# Shaping a nanobody against ribosomal protein bL12

The site addressed here, on the bacterial large ribosomal subunit protein bL12, mixes grease with charge. Its helices display isoleucine, leucine and valine among lysines, an arginine and a few acidic residues. A binder must cover the nonpolar side chains while compensating any charged groups it deprives of water.

The target sequence is: MTKDQIIEAIKGMTVLELNELVKACEEEFGVSAAAPVMMGGAPGAAAAPVEEKTEFDVVLASAGAEKIKVIKVVRELTGLGLKEAKDLVDGAPKTLKEGVSKQEAEEIKAKLTEVGASVEVK

The starting binder, a 116-residue nanobody, is: EVKLVESGGGLVQPGGSLRLSCAASGSDFRIALMGWYRQTPGKQRDLVADIFDDGNTFYGDSVKGRFTISRDNTKNTVYLQMNSLKPEDTAVYYCYGLDEQFTEYWGQGTQVTVSS

Folding the sequences together gives this model.
Amino acid sequence: MTKDQIIEAIKGMTVLELNELVKACEEEFGVSAAAPVMMGGAPGAAAAPVEEKTEFDVVLASAGAEKIKVIKVVRELTGLGLKEAKDLVDGAPKTLKEGVSKQEAEEIKAKLTEVGASVEVK
Amino acid sequence: EVKLVESGGGLVQPGGSLRLSCAASGSDFRIALMGWYRQTPGKQRDLVADIFDDGNTFYGDSVKGRFTISRDNTKNTVYLQMNSLKPEDTAVYYCYGLDEQFTEYWGQGTQVTVSS
Repeated sequence: MTKDQIIEAIKGMTVLELNELVKACEEEFGVSAAAPVMMGGAPGAAAAPVEEKTEFDVVLASAGAEKIKVIKVVRELTGLGLKEAKDLVDGAPKTLKEGVSKQEAEEIKAKLTEVGASVEVK
Repeated sequence: EVKLVESGGGLVQPGGSLRLSCAASGSDFRIALMGWYRQTPGKQRDLVADIFDDGNTFYGDSVKGRFTISRDNTKNTVYLQMNSLKPEDTAVYYCYGLDEQFTEYWGQGTQVTVSS
């Protein structure tokens, strides 16, 4: 099967179909994909025929009861100024980071969970 | 009521130093976060530095390595040592506080002018 044939197949796929393909690959190989994602979005960009999710979004779902501690952790993780960090905490649910590795996302989740926050990795 | 009182501003030559102080009065409890913002005409206030009551600090990129923030929790007082001052550091410097109830406190501001 040529590279061009694989690109044509991907052009016909919805986001849902592509996500299901990624999940099937993870099950077949028994691993969570850590390889770089070659998601160009454009079929002609020589994107990989099978997407392995390596970029994750970290969402602060709830700050919990100890917002000051959550602000401190958010600033340590993101480098944001106080106003930006406070706005994130007050406005939860809010995205903290986009396009980070799974390992980084889980580290962020662990640190925030320690101070009582609820975090989603998507 | 909590009141923030700044002191230590003034006129200084480029390369010089100033030390700002800000004391919080009227509170029986510790202010969780204290710090400094600065504002030049026509611009928004920019974070200069802040410090939590456990000593955790943060510095804005333009002042990192030149400014040092510290605090005395027994006096509810924050200090900003400003070294190697540049003309672009000229601004009104505002003391800032954030307590555990998410109440924000601002000082009235002190002018810092760096000019020869």

Residues are numbered sequentially along each chain, without an antibody numbering scheme. Every structure and binding effect described here is a computed estimate, presumably reasonable but never measured. Each trial alters the working design, meaning the best so far, and is judged against it.

## Glutamate 104 to aspartate

Glu104, in the binder's third binding loop (CDR3), rests against target Lys86. Shortening it by a methylene group is predicted to be helpful, and the substitution is kept. Asp104 still touches Lys86 and adds a salt bridge to target Lys83, while binder Tyr37 gains hydrogen bonds to the target backbone at Leu82 and Lys83. The shorter acid may let this edge settle better, although binder Asp54 loses its salt bridge to target Lys72.

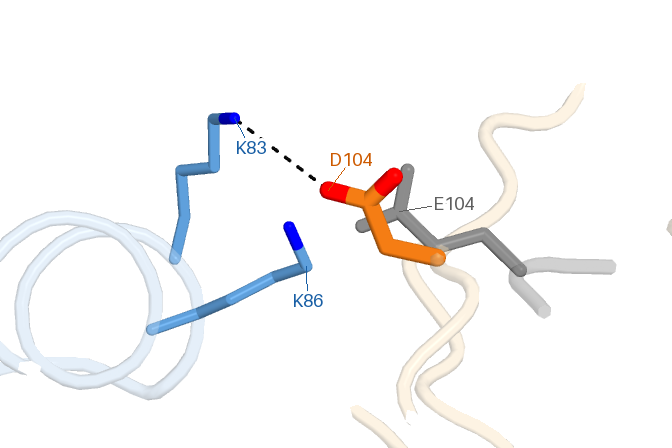
Glutamate 104 to aspartate, with the old side chain gray, the new one orange, and target Lys83 and Lys86 blue. Throughout, dashed lines are the polar contacts of just the one model drawn; the discussion ignores those that don't recur across predictions.

## Leucine 98 to histidine

Leu98 in CDR3 lies against target Ile68 and Lys86. Histidine is predicted to be severely damaging, so leucine stays. The variant cannot be placed reliably on the target, but a polar ring is plausibly a poor replacement for hydrocarbon here.

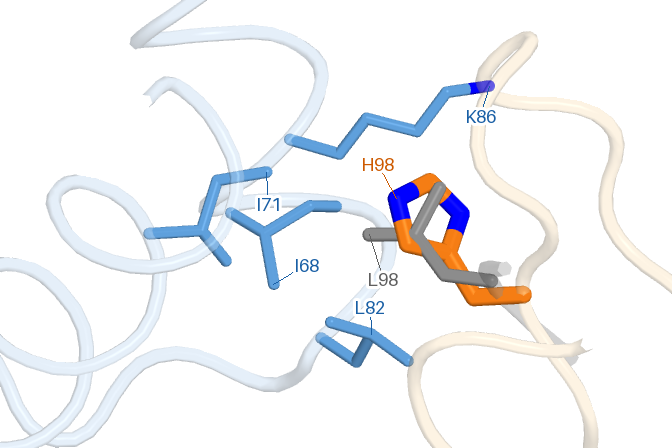
Leucine 98 to histidine, with target Ile68, Ile71, Leu82 and Lys86.

## Leucine 98 to glutamine and aspartate 104 to tyrosine

This trial replaces both the leucine touching target Ile68 and Lys86 and the aspartate paired with target Lys83. The variant underperforms badly in silico and is dropped. No dependable arrangement of the complex emerges. The loss of nonpolar packing, of the charge pair, or of both could be responsible.

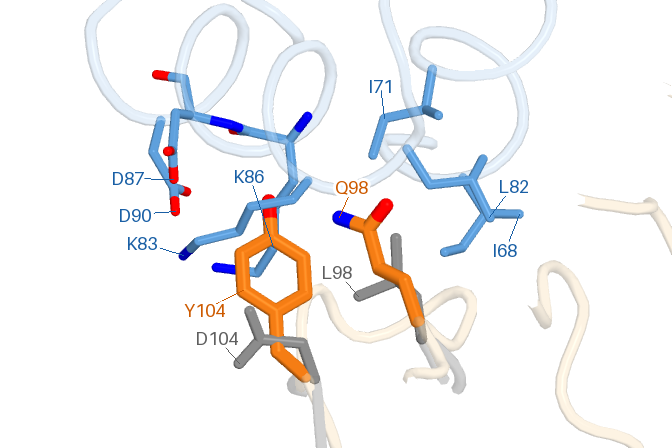
Leucine 98 to glutamine and aspartate 104 to tyrosine, laid onto the earlier design's pose near target Ile68, Leu82, Lys83 and Lys86.

## Leucine 33 to aspartate

In the first binding loop (CDR1), Leu33 contacts target Ile71, Lys72 and Leu82. Aspartate is predicted to be tolerated but offers no advantage, and the working design is unchanged. Asp33 retains only the Leu82 contact. Binder Leu98 now reaches target Ile71 and Leu82, and binder Ala32 meets target Ile68, so neighbors may make up the lost packing.

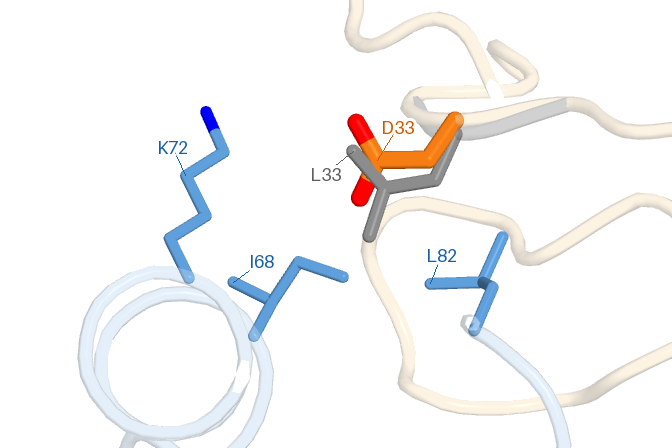
Leucine 33 to aspartate, with the old binder laid onto the new pose beside target Ile68, Lys72 and Leu82.

## Phenylalanine 58 to tyrosine and leucine 98 to arginine

Phe58, in the second binding loop (CDR2), leans on target Arg75 and Gly79, while Leu98 meets target Ile68 and Lys86. The double variant is predicted to bind far more weakly and is discarded. Its position on the target is uncertain. An arginine near target Lys86 is the likelier culprit, though the trial does not separate the substitutions.

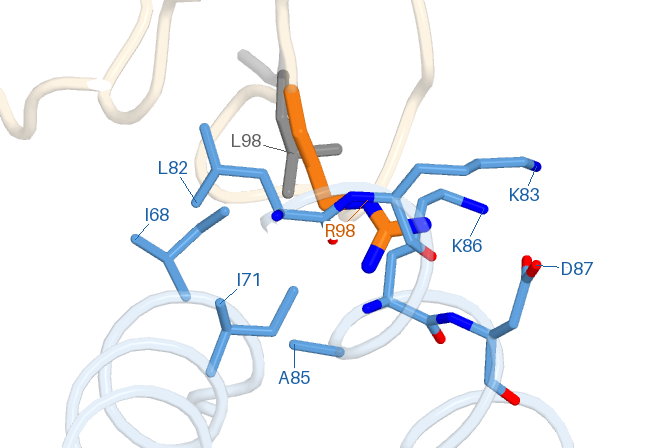
Leucine 98 to arginine, laid onto the earlier design's pose near target Ile68, Leu82, Lys83 and Lys86.

## Tyrosine 96 to tryptophan

Tyr96 in CDR3 covers target Leu82 and Lys83. The larger ring is predicted to be harmless but no better, and is not adopted. Trp96 extends to target Lys86, which also forms a salt bridge with binder Asp104. The added contacts bring no evident benefit.

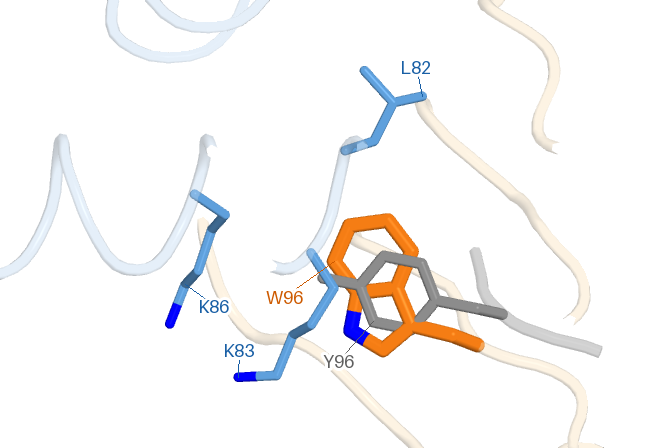
Tyrosine 96 to tryptophan, with target Leu82, Lys83 and Lys86.

## Phenylalanine 52 to tyrosine and glutamate 100 to tryptophan

Phe52 in CDR2 sits against target Lys72, Arg75 and Leu82, whereas Glu100 in CDR3 only grazes target Ile68. The variant outperforms the working design in silico, and both substitutions are carried forward. Tyr52 leaves Leu82 but adds a hydrogen bond to Arg75, and Trp100 settles onto Ile68. Either the polar bond or the broader nonpolar cover could account for the gain.

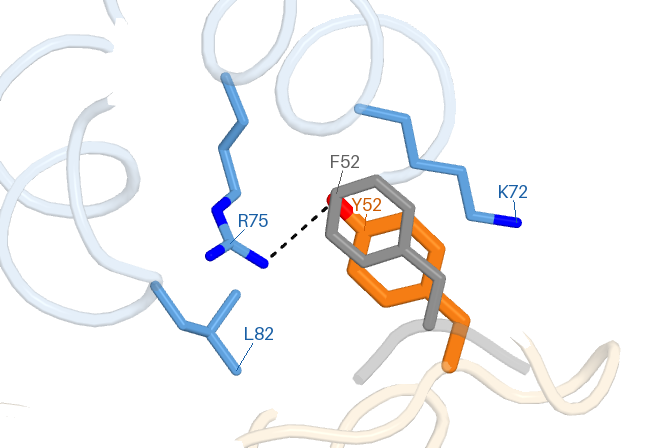
Phenylalanine 52 to tyrosine, with target Lys72, Arg75 and Leu82.

## Aspartate 53 to leucine

Asp53 in CDR2 forms a salt bridge with target Lys72. Leucine is predicted to be harmful, and aspartate is retained. Leu53 finds no lasting partner. Binder Asp54 takes over the pairing with Lys72, but apparently does not fully replace its neighbor.

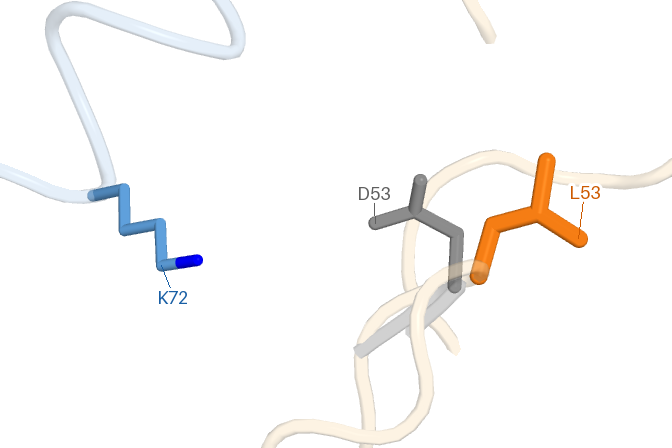
Aspartate 53 to leucine, with target Lys72.

## Aspartate 54 to glycine

In the working design, Asp54 of CDR2 has no consistent contact with the target. Removing its side chain is predicted to be tolerated, without a gain that would earn it a place. Gly54 also stays clear of the target, which suggests that this acid is dispensable while Asp53 is present.

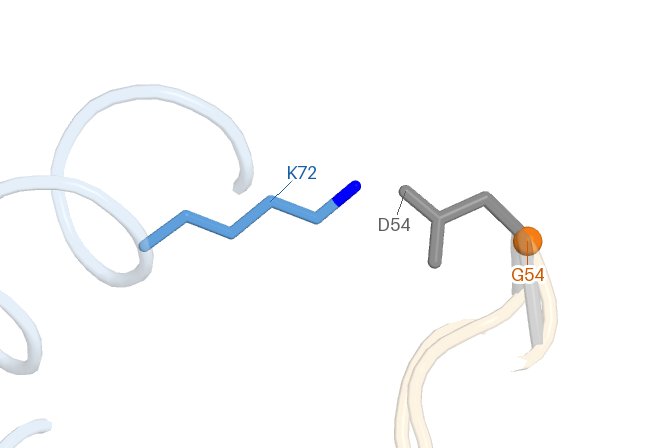
Aspartate 54 to glycine, with target Lys72.

## Leucine 98 to isoleucine

Binder Leu98, still against target Ile68 and Lys86, is exchanged for its isomer. The substitution is predicted to be advantageous and joins the working design. Ile98 contacts target Leu82 and Lys86, binder Leu33 picks up target Ile68, and the backbone of binder Phe102 hydrogen-bonds to Lys86. Moving the branch toward the backbone seems to improve the fit while preserving nonpolar bulk.

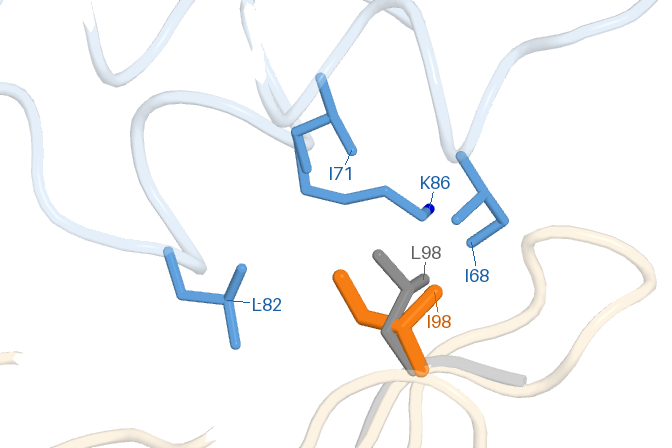
Leucine 98 to isoleucine, with target Ile68, Ile71, Leu82 and Lys86.

## Isoleucine 98 to threonine

Threonine shares the branching of Ile98, which lies on target Leu82 and Lys86, but is smaller and bears a hydroxyl. It is predicted to be very harmful and is rejected. No trustworthy complex is obtained. Branching alone appears insufficient without enough hydrocarbon.

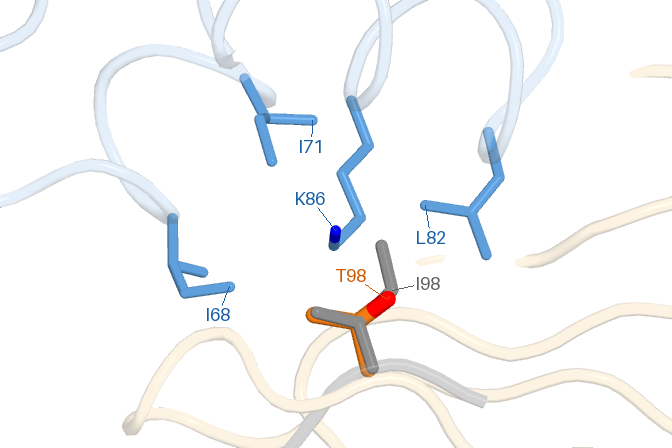
Isoleucine 98 to threonine, with target Ile68, Ile71, Leu82 and Lys86.

## Aspartate 50 to tyrosine and tyrosine 52 to phenylalanine

Both CDR2 residues engage target Arg75, Asp50 through a salt bridge and Tyr52 through a hydrogen bond. The variant is predicted to bind much more weakly, and neither substitution is kept. Tyr50 hydrogen-bonds to Arg75 but cannot balance its charge, Phe52 lies on target Ile68 and Lys72, and binder Asp53 cedes Lys72 to Asp54. Losing the acid beside Arg75 is a likely cause, though it is not tested alone.

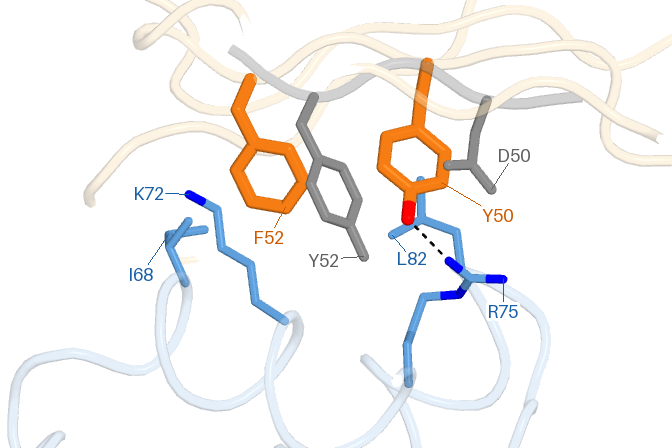
Aspartate 50 to tyrosine and tyrosine 52 to phenylalanine, with target Ile68, Lys72, Arg75 and Leu82.

## Isoleucine 98 to proline

Here a cyclic residue replaces the isoleucine touching target Leu82 and Lys86. The variant greatly underperforms in silico and is set aside. Pro98 holds only Lys86, and binder Trp100 loses target Ile68. Proline's short reach and constrained backbone probably disturb the packing of CDR3.

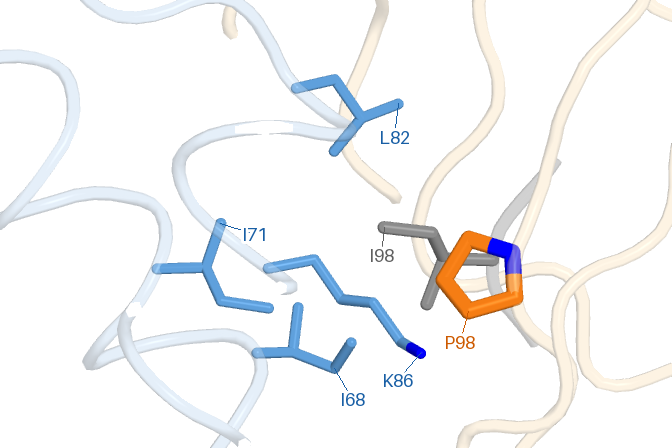
Isoleucine 98 to proline, with target Ile68, Ile71, Leu82 and Lys86.

## Alanine 32 to leucine

Ala32 in CDR1 touches target Ile68. Enlarging it is predicted to be harmless but brings no improvement, so alanine remains. Leu32 contacts Ile68 while binder Trp100 ceases to, perhaps simply trading one nonpolar contact for another.

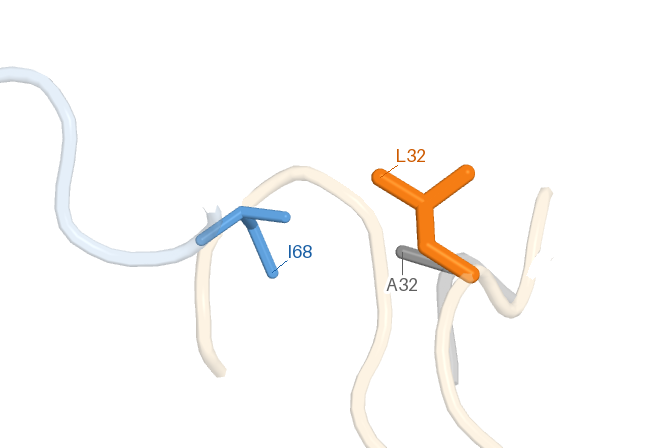
Alanine 32 to leucine, with target Ile68.

## Phenylalanine 58 to asparagine

By now Phe58 in CDR2 only brushes target Arg75. The asparagine variant is predicted to bind more tightly and becomes the working design. Asn58 is just as marginal to the interface, so the contacts do not explain the gain.

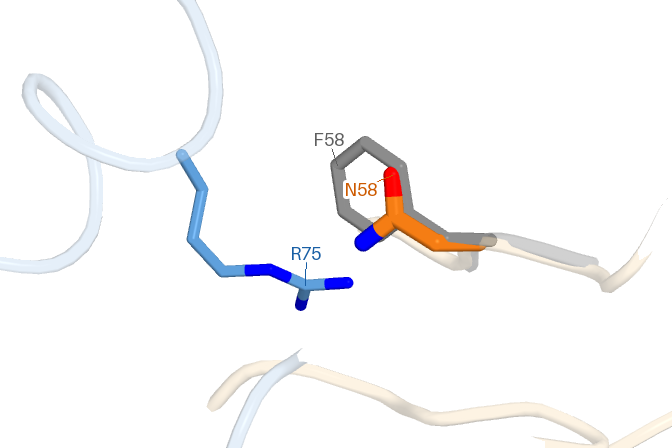
Phenylalanine 58 to asparagine, with target Arg75.

## Tyrosine 52 to arginine and isoleucine 98 to leucine

Binder Tyr52 rests on target Lys72 and hydrogen-bonds to Arg75, while binder Ile98 meets target Leu82 and Lys86. Together the substitutions are predicted to be highly damaging, and both are discarded. Arg52 brings its positive charge close to Arg75. Leu98 touches more of the nonpolar patch, but binder Phe102 loses its backbone hydrogen bond to Lys86. Repulsion and the reversal of an earlier gain may both contribute.

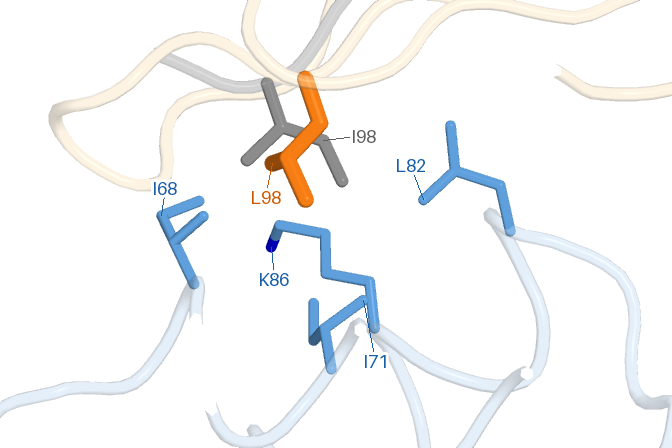
Isoleucine 98 to leucine, with target Ile68, Ile71, Leu82 and Lys86.

## Tyrosine 52 to lysine

This trial changes only Tyr52, the binder's partner for target Lys72 and Arg75. Lysine is predicted to be strongly harmful, and tyrosine stays. Lys52 lies against both residues without the hydrogen bond, and binder Leu33 loses target Ile68. A flexible cation between positive side chains is presumably a poor substitute for a neutral ring.

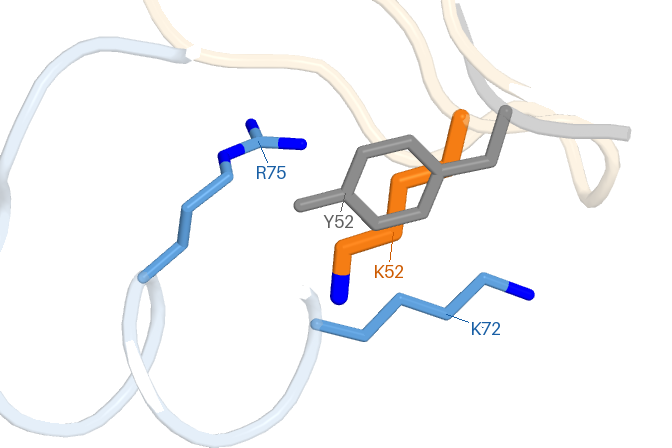
Tyrosine 52 to lysine, with target Lys72 and Arg75.

## The resulting design

The best design overall is: EVKLVESGGGLVQPGGSLRLSCAASGSDFRIALMGWYRQTPGKQRDLVADIYDDGNTNYGDSVKGRFTISRDNTKNTVYLQMNSLKPEDTAVYYCYGIDWQFTDYWGQGTQVTVSS

It combines phenylalanine 52 to tyrosine, phenylalanine 58 to asparagine, leucine 98 to isoleucine, glutamate 100 to tryptophan and glutamate 104 to aspartate. It far outperforms the starting nanobody in silico, although its interface is predicted with only moderate confidence.

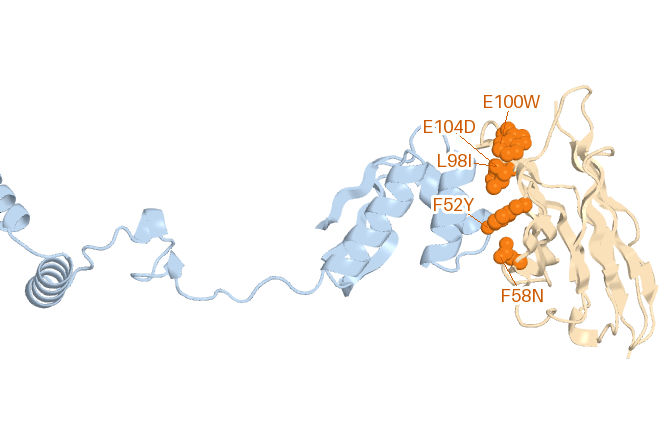
The whole final complex, with the target pale blue, the binder pale orange and the side chains that differ from the start as orange spheres.

## What this target wants from a binder

The predictions favor nonpolar cover for target Ile68, Ile71 and Leu82. Binder position 98 is especially demanding: it prefers a bulky aliphatic side chain, with isoleucine ahead of leucine. Around it lie binder Leu33, Tyr96, Trp100 and Phe102. Phe102 spans both stretches of helix in the site and framework Tyr37 bonds to the target backbone, although neither is varied in these trials.

For the target's positive charges, the predictions favor acids and a neutral aromatic ring. Binder Asp50 pairs with target Arg75, binder Asp53 pairs with target Lys72, and binder Tyr52 engages both target residues. Aspartate is preferred to glutamate at binder position 104, though its salt bridge to target Lys83 does not persist in the final model. Asparagine is preferred to phenylalanine at the peripheral position 58, and the substitutions tried at 32, 33, 54 and 96 make little difference.

The predictions argue against polar residues or proline at binder position 98, positive charge at 52, and removal of the acid at 53 or, less certainly, at 50.